The binding site on the ribosome maturation factor RimM poses a mixed chemical problem. Greasy and aromatic side chains lie beside charged ones and stretches of loop backbone, so a binder must cover nonpolar surface without stranding the polar groups around it.

Target sequence: MTDERRVVLGRVGGLYGVRGWVKLWSFTDPLENLLDYAELELNRDGRWEKVRMAEGRRQNEALVARFEGCSDRDQAARFVGAELAVERDRLPAPAEGEYYWADLVGLRVITTEGVELGVVENMMATGANDVMVVKGERERLLPFLPGRYVNEVDLAGGRIVVDWDPDF

Starting binder, an 87-residue minibinder: SEEAERLVRRFLEILEEFRRGEPVGDRLIELFEEIGIEPNERLSEALRRARNRRELVQLIHTILEVYEDEVSEENREIVRRLIEEIR

This is the structural model for those sequences.
Amino acid sequence: MTDERRVVLGRVGGLYGVRGWVKLWSFTDPLENLLDYAELELNRDGRWEKVRMAEGRRQNEALVARFEGCSDRDQAARFVGAELAVERDRLPAPAEGEYYWADLVGLRVITTEGVELGVVENMMATGANDVMVVKGERERLLPFLPGRYVNEVDLAGGRIVVDWDPDF
Amino acid sequence: SEEAERLVRRFLEILEEFRRGEPVGDRLIELFEEIGIEPNERLSEALRRARNRRELVQLIHTILEVYEDEVSEENREIVRRLIEEIR
């Protein structure tokens, strides 16, 4: 069983004070965006549970927060080390021309001439532009360059249209 | 430029070596590094494992396109020339 529908946005790092607060490591950009989620899922030892953010703020270079029902150190200690996630559909709409990798995996890749190349199996970071790992009759590593080689990303229709020579 | 011509000639030499059956992944990586491209580990391994011209050329094309914006303006001319050589 997998929970591939969840997107991990951060982790509980440690205790902060004695009144139920914790330090958070945020994976969002900017870091404070993690605090915008009133409800989160928290994973401890493979079990997911829902938690609500009661309070949160940036403290210097860190985030600190308190979950509802958590008012002392003993209660907060239960959360240390836990991953924080939301369901994919809770993520904000991406800026125009930007896409979440979770949305791209699984899309059909079709050339501008109608040739199906396969399905996006993975996305690959390179330190520069991203690469689509496309699984079809063979694996193809295609540049993810919207506006150059990627002519259309149709999330509703489940496809990506590329300007790419299938025999290349 | 004289440097661009040298790099293009070396690139064509590498393609000919590959046609003759020689492994060329490391030589391509060295050439890419000279123009400011450091392919990630997965792309580098794919270059080393390419078994036929189609695979190699697709990888080269993808690497050049993905990294083009990371190189100096001077080296972008070289990148574009290499792309033209493999089309």

All complexes here are models, and the binding outcomes drawn from them are predictions, not measurements. Each design is compared with the parent, the best design so far. Residues numbered above 120 belong to the target, and the rest to the binder.

## Design 1: positions 61, 66 and 67

The mutations are histidine 61 to alanine, valine 66 to leucine and tyrosine 67 to lysine. All sit in helix 4, where His61 touches the target's Tyr149, Trp164 and Phe168, Val66 meets Thr126, Asn129 and Pro143, and Tyr67 covers Thr126 and Ala128. The modelled interface deteriorates sharply, and no reliable pose emerges. Losing two rings may strip away too much packing.

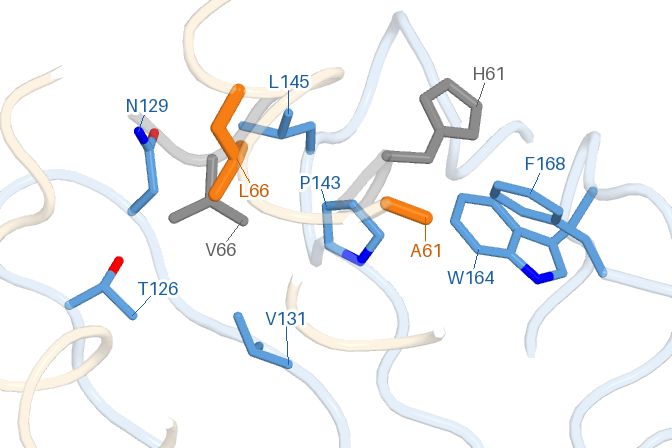
Valine 66 to leucine and histidine 61 to alanine near target Thr126, Pro143 and Trp164, with old side chains gray, new ones orange and target residues blue. The close-ups each come from a single predicted structure, whose polar contacts are dashed; some don't hold up in repeat predictions, and the text doesn't count them.

## Design 2: positions 54, 67 and 70

This design changes arginine 54 to phenylalanine, tyrosine 67 to phenylalanine and glutamate 70 to methionine. Arg54 lies against target Arg138, Asp167 and Phe168, while the other two touch Ala128. The combination is computed to be highly unfavorable, with no dependable placement. Phenylalanine may suit the charged surroundings of position 54 poorly, but no mutation is isolated.

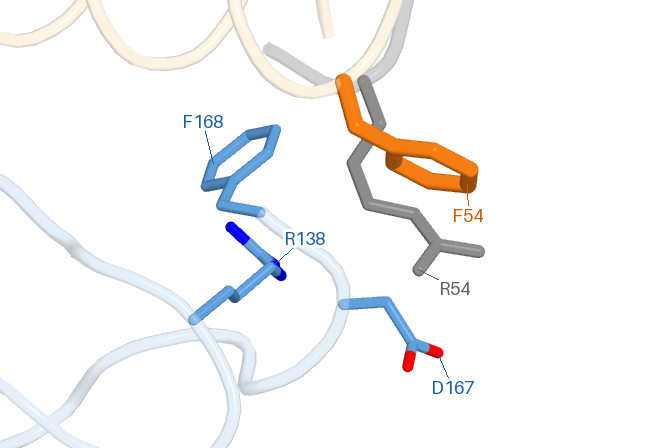
Arginine 54 to phenylalanine beside target Arg138, Asp167 and Phe168.

## Design 3: positions 42, 58, 67 and 70

Here arginine 42 goes to tyrosine, glutamine 58 to valine, tyrosine 67 to serine and glutamate 70 to glutamine. Arg42, in helix 3, forms a salt bridge with target Glu139, Gln58 hydrogen-bonds to Arg138, and Tyr67 and Glu70 touch Ala128. The set is predicted to impair binding severely. The pose is uncertain, perhaps because the salt bridge, hydrogen bond and ring packing are given up together.

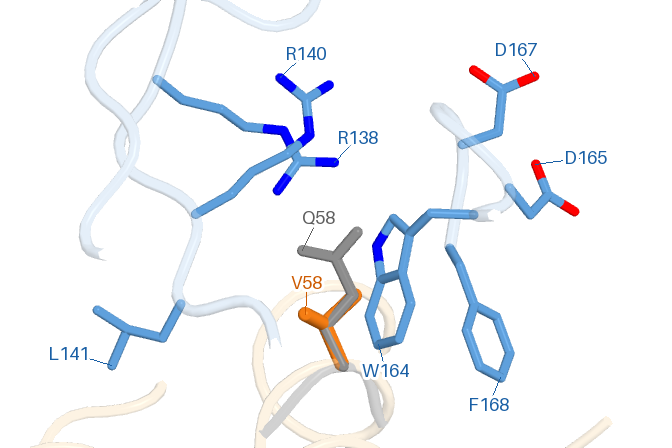
Glutamine 58 to valine, laid onto the parent's pose, near target Arg138, Trp164 and Phe168.

## Design 4: positions 58, 65, 67 and 86

The mutations are glutamine 58 to methionine, glutamate 65 to tyrosine, tyrosine 67 to leucine and isoleucine 86 to tyrosine. The first three hydrogen-bond to target Arg138, Tyr149 and the Thr126 backbone respectively; Ile86 grazes Phe168. The modelled interface deteriorates greatly and cannot be placed with confidence. Greasier replacements may leave polar target groups unsatisfied.

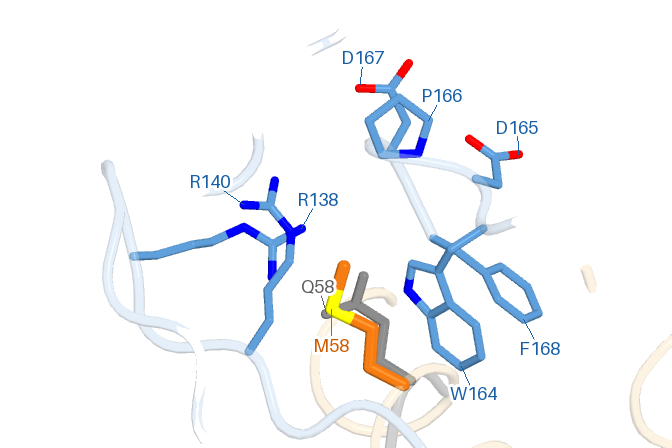
Glutamine 58 to methionine, laid onto the parent's pose, near target Arg138, Trp164 and Phe168.

## Design 5: position 61

The only mutation is histidine 61 to leucine. The histidine hydrogen-bonds to target Tyr149 and rests against it, Trp164 and Phe168. The change is computed to be favorable, and this design becomes the parent. Leu61 keeps Trp164 and Phe168 but releases Tyr149, which binder Arg87 now touches, while Glu65 settles against Arg148. Leucine probably suits these aromatic rings because it has no polar atoms that must shed water.

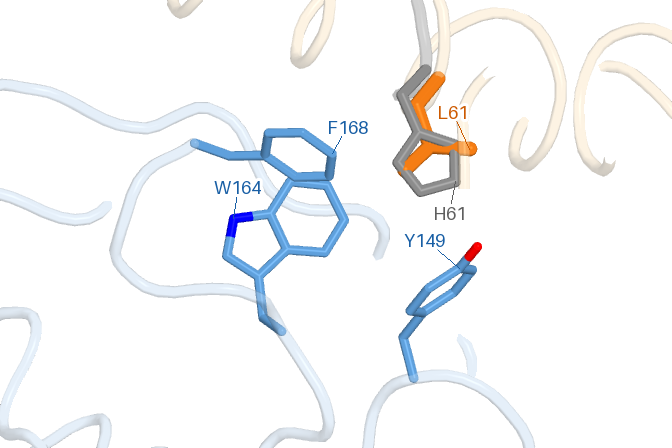
Histidine 61 to leucine beside target Tyr149, Trp164 and Phe168.

## Design 6: positions 42, 58 and 86

This design takes arginine 42 to lysine, glutamine 58 to glutamate and isoleucine 86 to glutamine. Arg42 contacts target Met124, Val133 and Glu139, Gln58 lies on Trp164 and Phe168, and Ile86 brushes Phe168. Binding is predicted to be badly impaired, without a trustworthy pose. Burying a charge against the rings could be costly, as could losing arginine's reach.

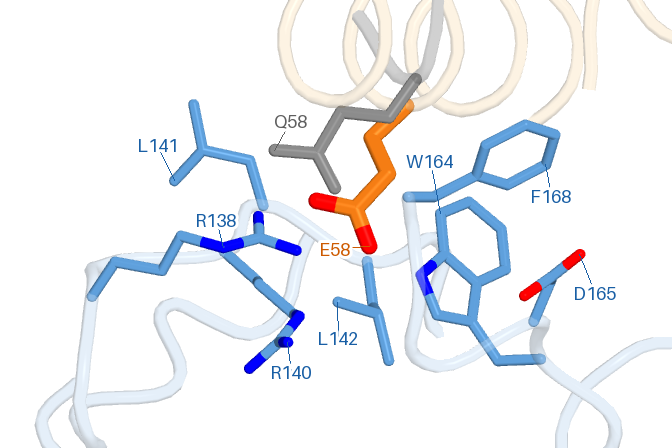
Glutamine 58 to glutamate, laid onto the parent's pose, near target Arg138, Trp164 and Phe168.

## Design 7: position 8

Valine 8 to isoleucine alters a helix 1 residue with no lasting target contact. The mutation is computed to be neutral, and the parent stays. Isoleucine also makes no steady contact, which probably explains the indifference.

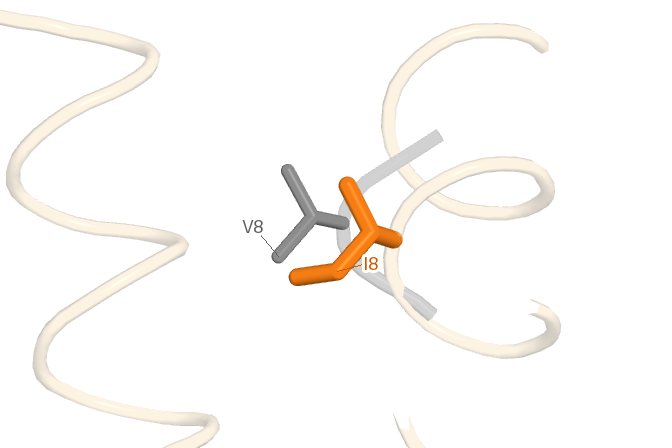
Valine 8 to isoleucine, with no target residue close enough to draw.

## Design 8: positions 54, 66, 67 and 70

The mutations are arginine 54 to aspartate, valine 66 to leucine, tyrosine 67 to asparagine and glutamate 70 to valine. Arg54 hydrogen-bonds to the backbone of target Asp167, and the others line the loop from Thr126 to Asn129. The result is computed to be strongly unfavorable, and the binding mode is unresolved. Aspartate might repel Asp167, or the loop might lose its close fit.

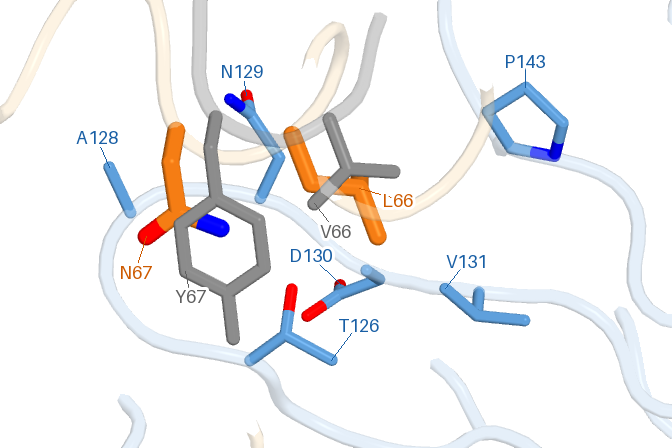
Valine 66 to leucine and tyrosine 67 to asparagine near target Thr126, Ala128 and Asn129.

## Design 9: position 65

Glutamate 65 to aspartate shortens a side chain that touches target Pro143, pairs with Arg148 and hydrogen-bonds to Tyr149. The modelled interface deteriorates markedly. Asp65 keeps both polar links but no longer lies against Arg148; Leu61 also loses Trp164, and Arg87 loses Tyr149. The shorter acid may hold its partners only by shifting the helix, at the expense of nearby packing.

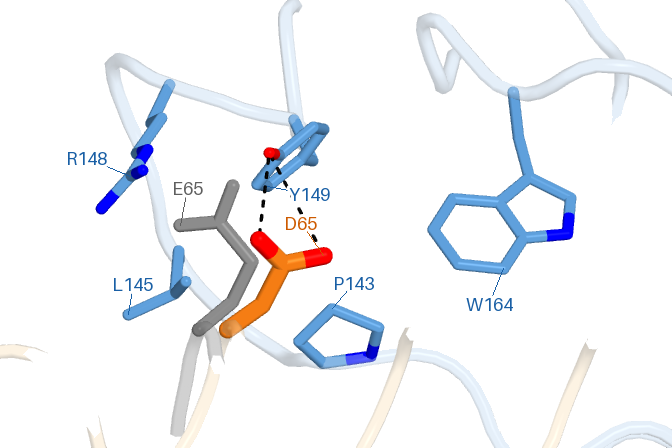
Glutamate 65 to aspartate beside target Pro143, Arg148 and Tyr149.

## Design 10: positions 43, 65 and 66

Here leucine 43 goes to alanine, glutamate 65 to alanine and valine 66 to asparagine. Leu43 rests on target Met124, Glu65 engages Arg148 and Tyr149, and Val66 sits between Thr126, Asn129 and Pro143. These mutations are predicted to impair binding heavily, leaving no credible pose. The likely cause is the combined loss of nonpolar contact and a salt bridge.

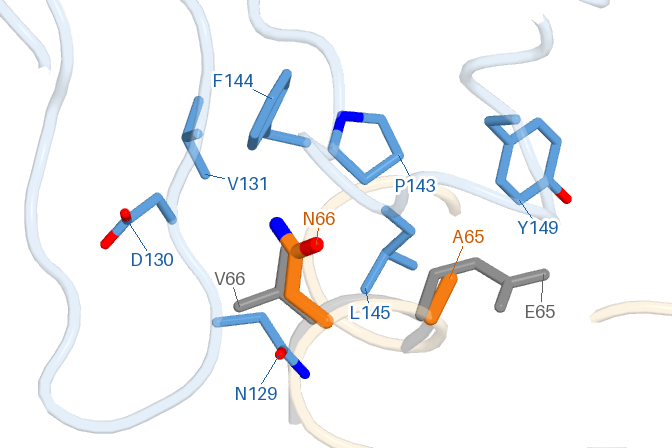
Valine 66 to asparagine and glutamate 65 to alanine, laid onto the parent's pose, near target Asn129, Pro143 and Tyr149.

## Design 11: positions 46, 66 and 87

The mutations are alanine 46 to proline, valine 66 to alanine and arginine 87 to histidine. Ala46 skims target Leu141, Val66 contacts Thr126, Asn129 and Pro143, and Arg87 touches Tyr149. The design is computed to be very unfavorable and finds no convincing pose. Proline could distort helix 3, and alanine could leave a gap at position 66.

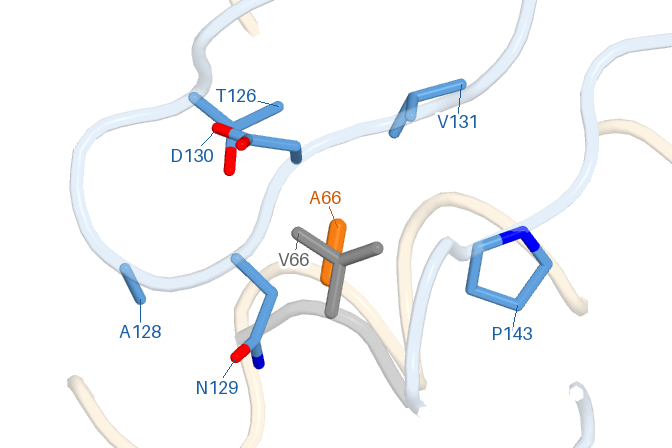
Valine 66 to alanine near target Thr126, Asn129 and Pro143.

## Design 12: positions 54, 60, 67 and 70

This design combines arginine 54 to lysine, isoleucine 60 to valine, tyrosine 67 to phenylalanine and glutamate 70 to histidine. Arg54 touches target Asp167 and Phe168 but sits near the like-charged Arg138. Ile60 has no steady contact, Tyr67 hydrogen-bonds to the Thr126 backbone, and Glu70 touches Ala128.

The modelled interface improves, and all four mutations enter the parent. Lys54 keeps Asp167 and Phe168 while leaving Arg138. Phe67 covers Thr126 and Ala128 without the hydrogen bond, and His70 stays on Ala128. Asn40 loses its packing against Thr126, and Arg42 loses Val133. Relieved repulsion is a plausible reason, though the credit cannot be divided.

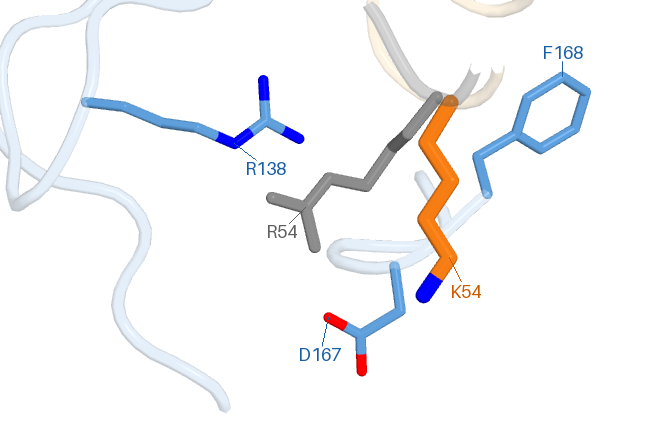
Arginine 54 to lysine beside target Arg138, Asp167 and Phe168.

## Design 13: position 1

Serine 1 to glycine changes the binder's first residue, which has no stable target contact. The mutation is predicted to impair binding and is dropped. Glycine makes no such contact either, so the interface offers no explanation.

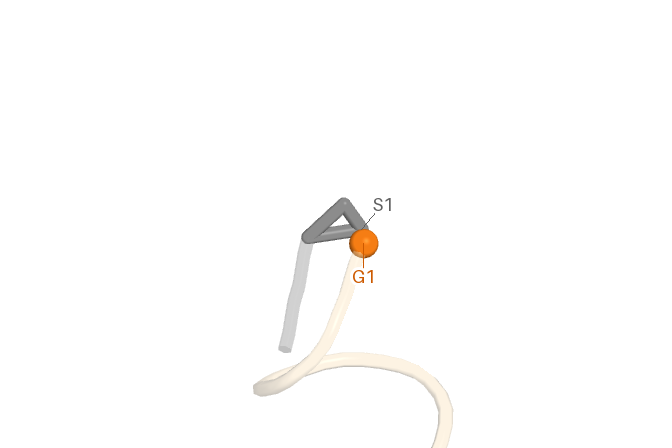
Serine 1 to glycine, with no target residue within drawing range.

## Design 14: positions 39, 57 and 59

The mutations are proline 39 to leucine, valine 57 to leucine and leucine 59 to asparagine. Pro39, in a loop, has no steady target contact; Val57 rests on target Phe168 and Leu59 on Leu141.

Together they are predicted to improve binding, giving a new parent. Leu39 remains free of steady contact, Leu57 keeps Phe168, and Asn59 only grazes Leu141. Arg42 regains Val133 and Gln58 hydrogen-bonds to the Pro166 backbone, while Lys54 loses Phe168 and Glu65 loses Pro143. The binder may be seated slightly differently, but no one mutation can be credited.

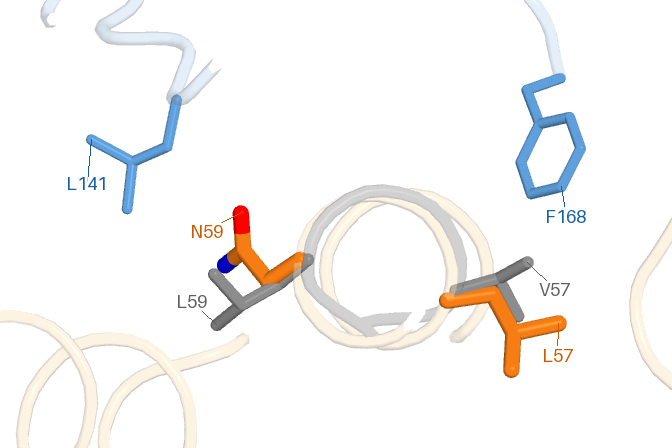
Valine 57 to leucine and leucine 59 to asparagine near target Leu141 and Phe168.

## Design 15: position 43

Leucine 43 to valine shortens a side chain resting on target Met124. The modelled interface deteriorates steeply. Val43 only brushes Met124, Ala125 and Thr126, and neighboring Arg42 loses both Val133 and its salt bridge to Glu139. Leucine's length probably anchors helix 3 so that the arginine can reach its partners.

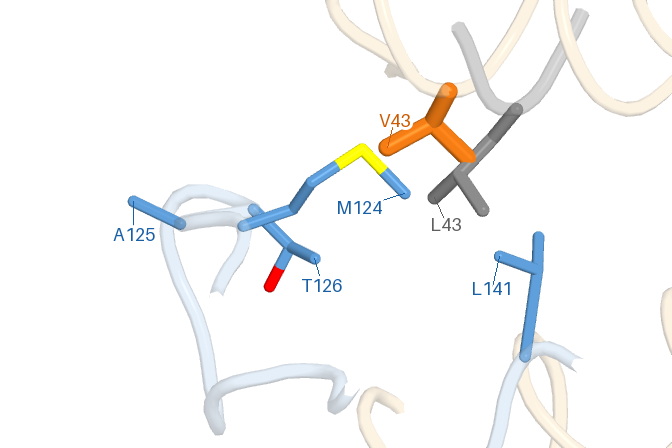
Leucine 43 to valine near target Met124, Ala125 and Thr126.

## Design 16: positions 54, 67 and 68

Here lysine 54 goes to arginine, phenylalanine 67 to tyrosine and glutamate 68 to tyrosine. Lys54 and Glu68 form salt bridges with target Asp167 and Arg148 respectively, and Phe67 covers Thr126 and Ala128. Predicted binding is essentially unchanged, so the parent is kept. Arg54 hydrogen-bonds to the backbone of Asp167 and Phe168, and Tyr67 to that of Thr126. These gains may offset the loss of both salt bridges and of a backbone bond between Val66 and Asn129.

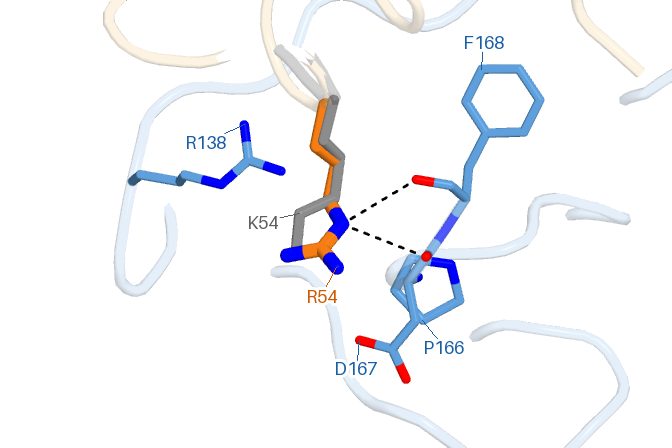
Lysine 54 to arginine beside target Arg138, Asp167 and Phe168.

## Design 17: position 70

Histidine 70 to valine replaces a loop residue touching target Ala128. The modelled interface holds about level, and the parent stands. Valine touches Ala128 too, suggesting that this contact needs no particular chemistry.

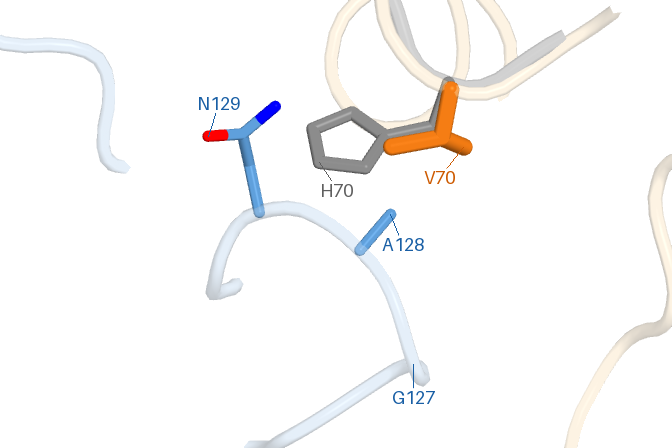
Histidine 70 to valine near target Gly127, Ala128 and Asn129.

## What the predictions favor

Design 14 is the best overall, with a confidently modelled interface and predicted binding far better than the starting binder's. It carries Leu39, Lys54, Leu57, Asn59, Val60, Leu61, Phe67 and His70.

Final binder: SEEAERLVRRFLEILEEFRRGEPVGDRLIELFEEIGIELNERLSEALRRARNRKELLQNVLTILEVFEDHVSEENREIVRRLIEEIR

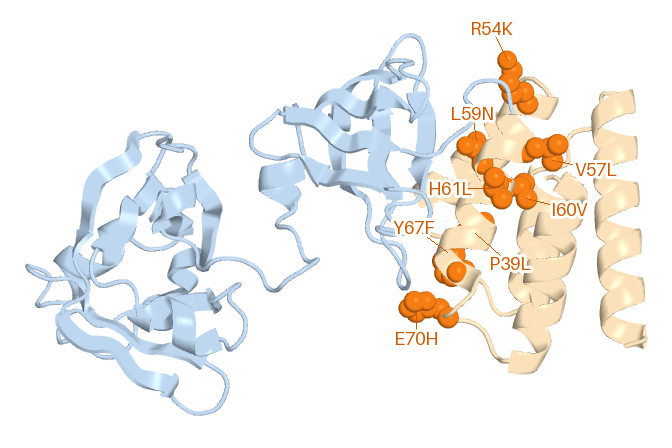
The final complex, with the target pale blue, the binder pale orange and side chains that differ from the start as orange spheres.

The predictions favor nonpolar side chains with enough reach: binder Leu61 on target Trp164 and Phe168, supported by Leu57, and Leu43 on Met124. Against the target's loop at Thr126 to Asn129, they favor Val66 and an aromatic ring at 67. Thr62, never varied, contacts Val131 and Leu141 to Pro143.

Around this core, the favored polar groups match the target's: Arg42 with Glu139, a positive residue at 54 near Asp167, Gln58 with Arg138 and nearby backbone, and Glu65 with Arg148 and Tyr149. Position 70 appears tolerant. The clearest thing to avoid is shortening Leu43 or Glu65, even within the same chemical class. Replacing Arg42, Gln58 or Val66, or removing the ring at 67, also looks risky, although those changes appear only in combination with others.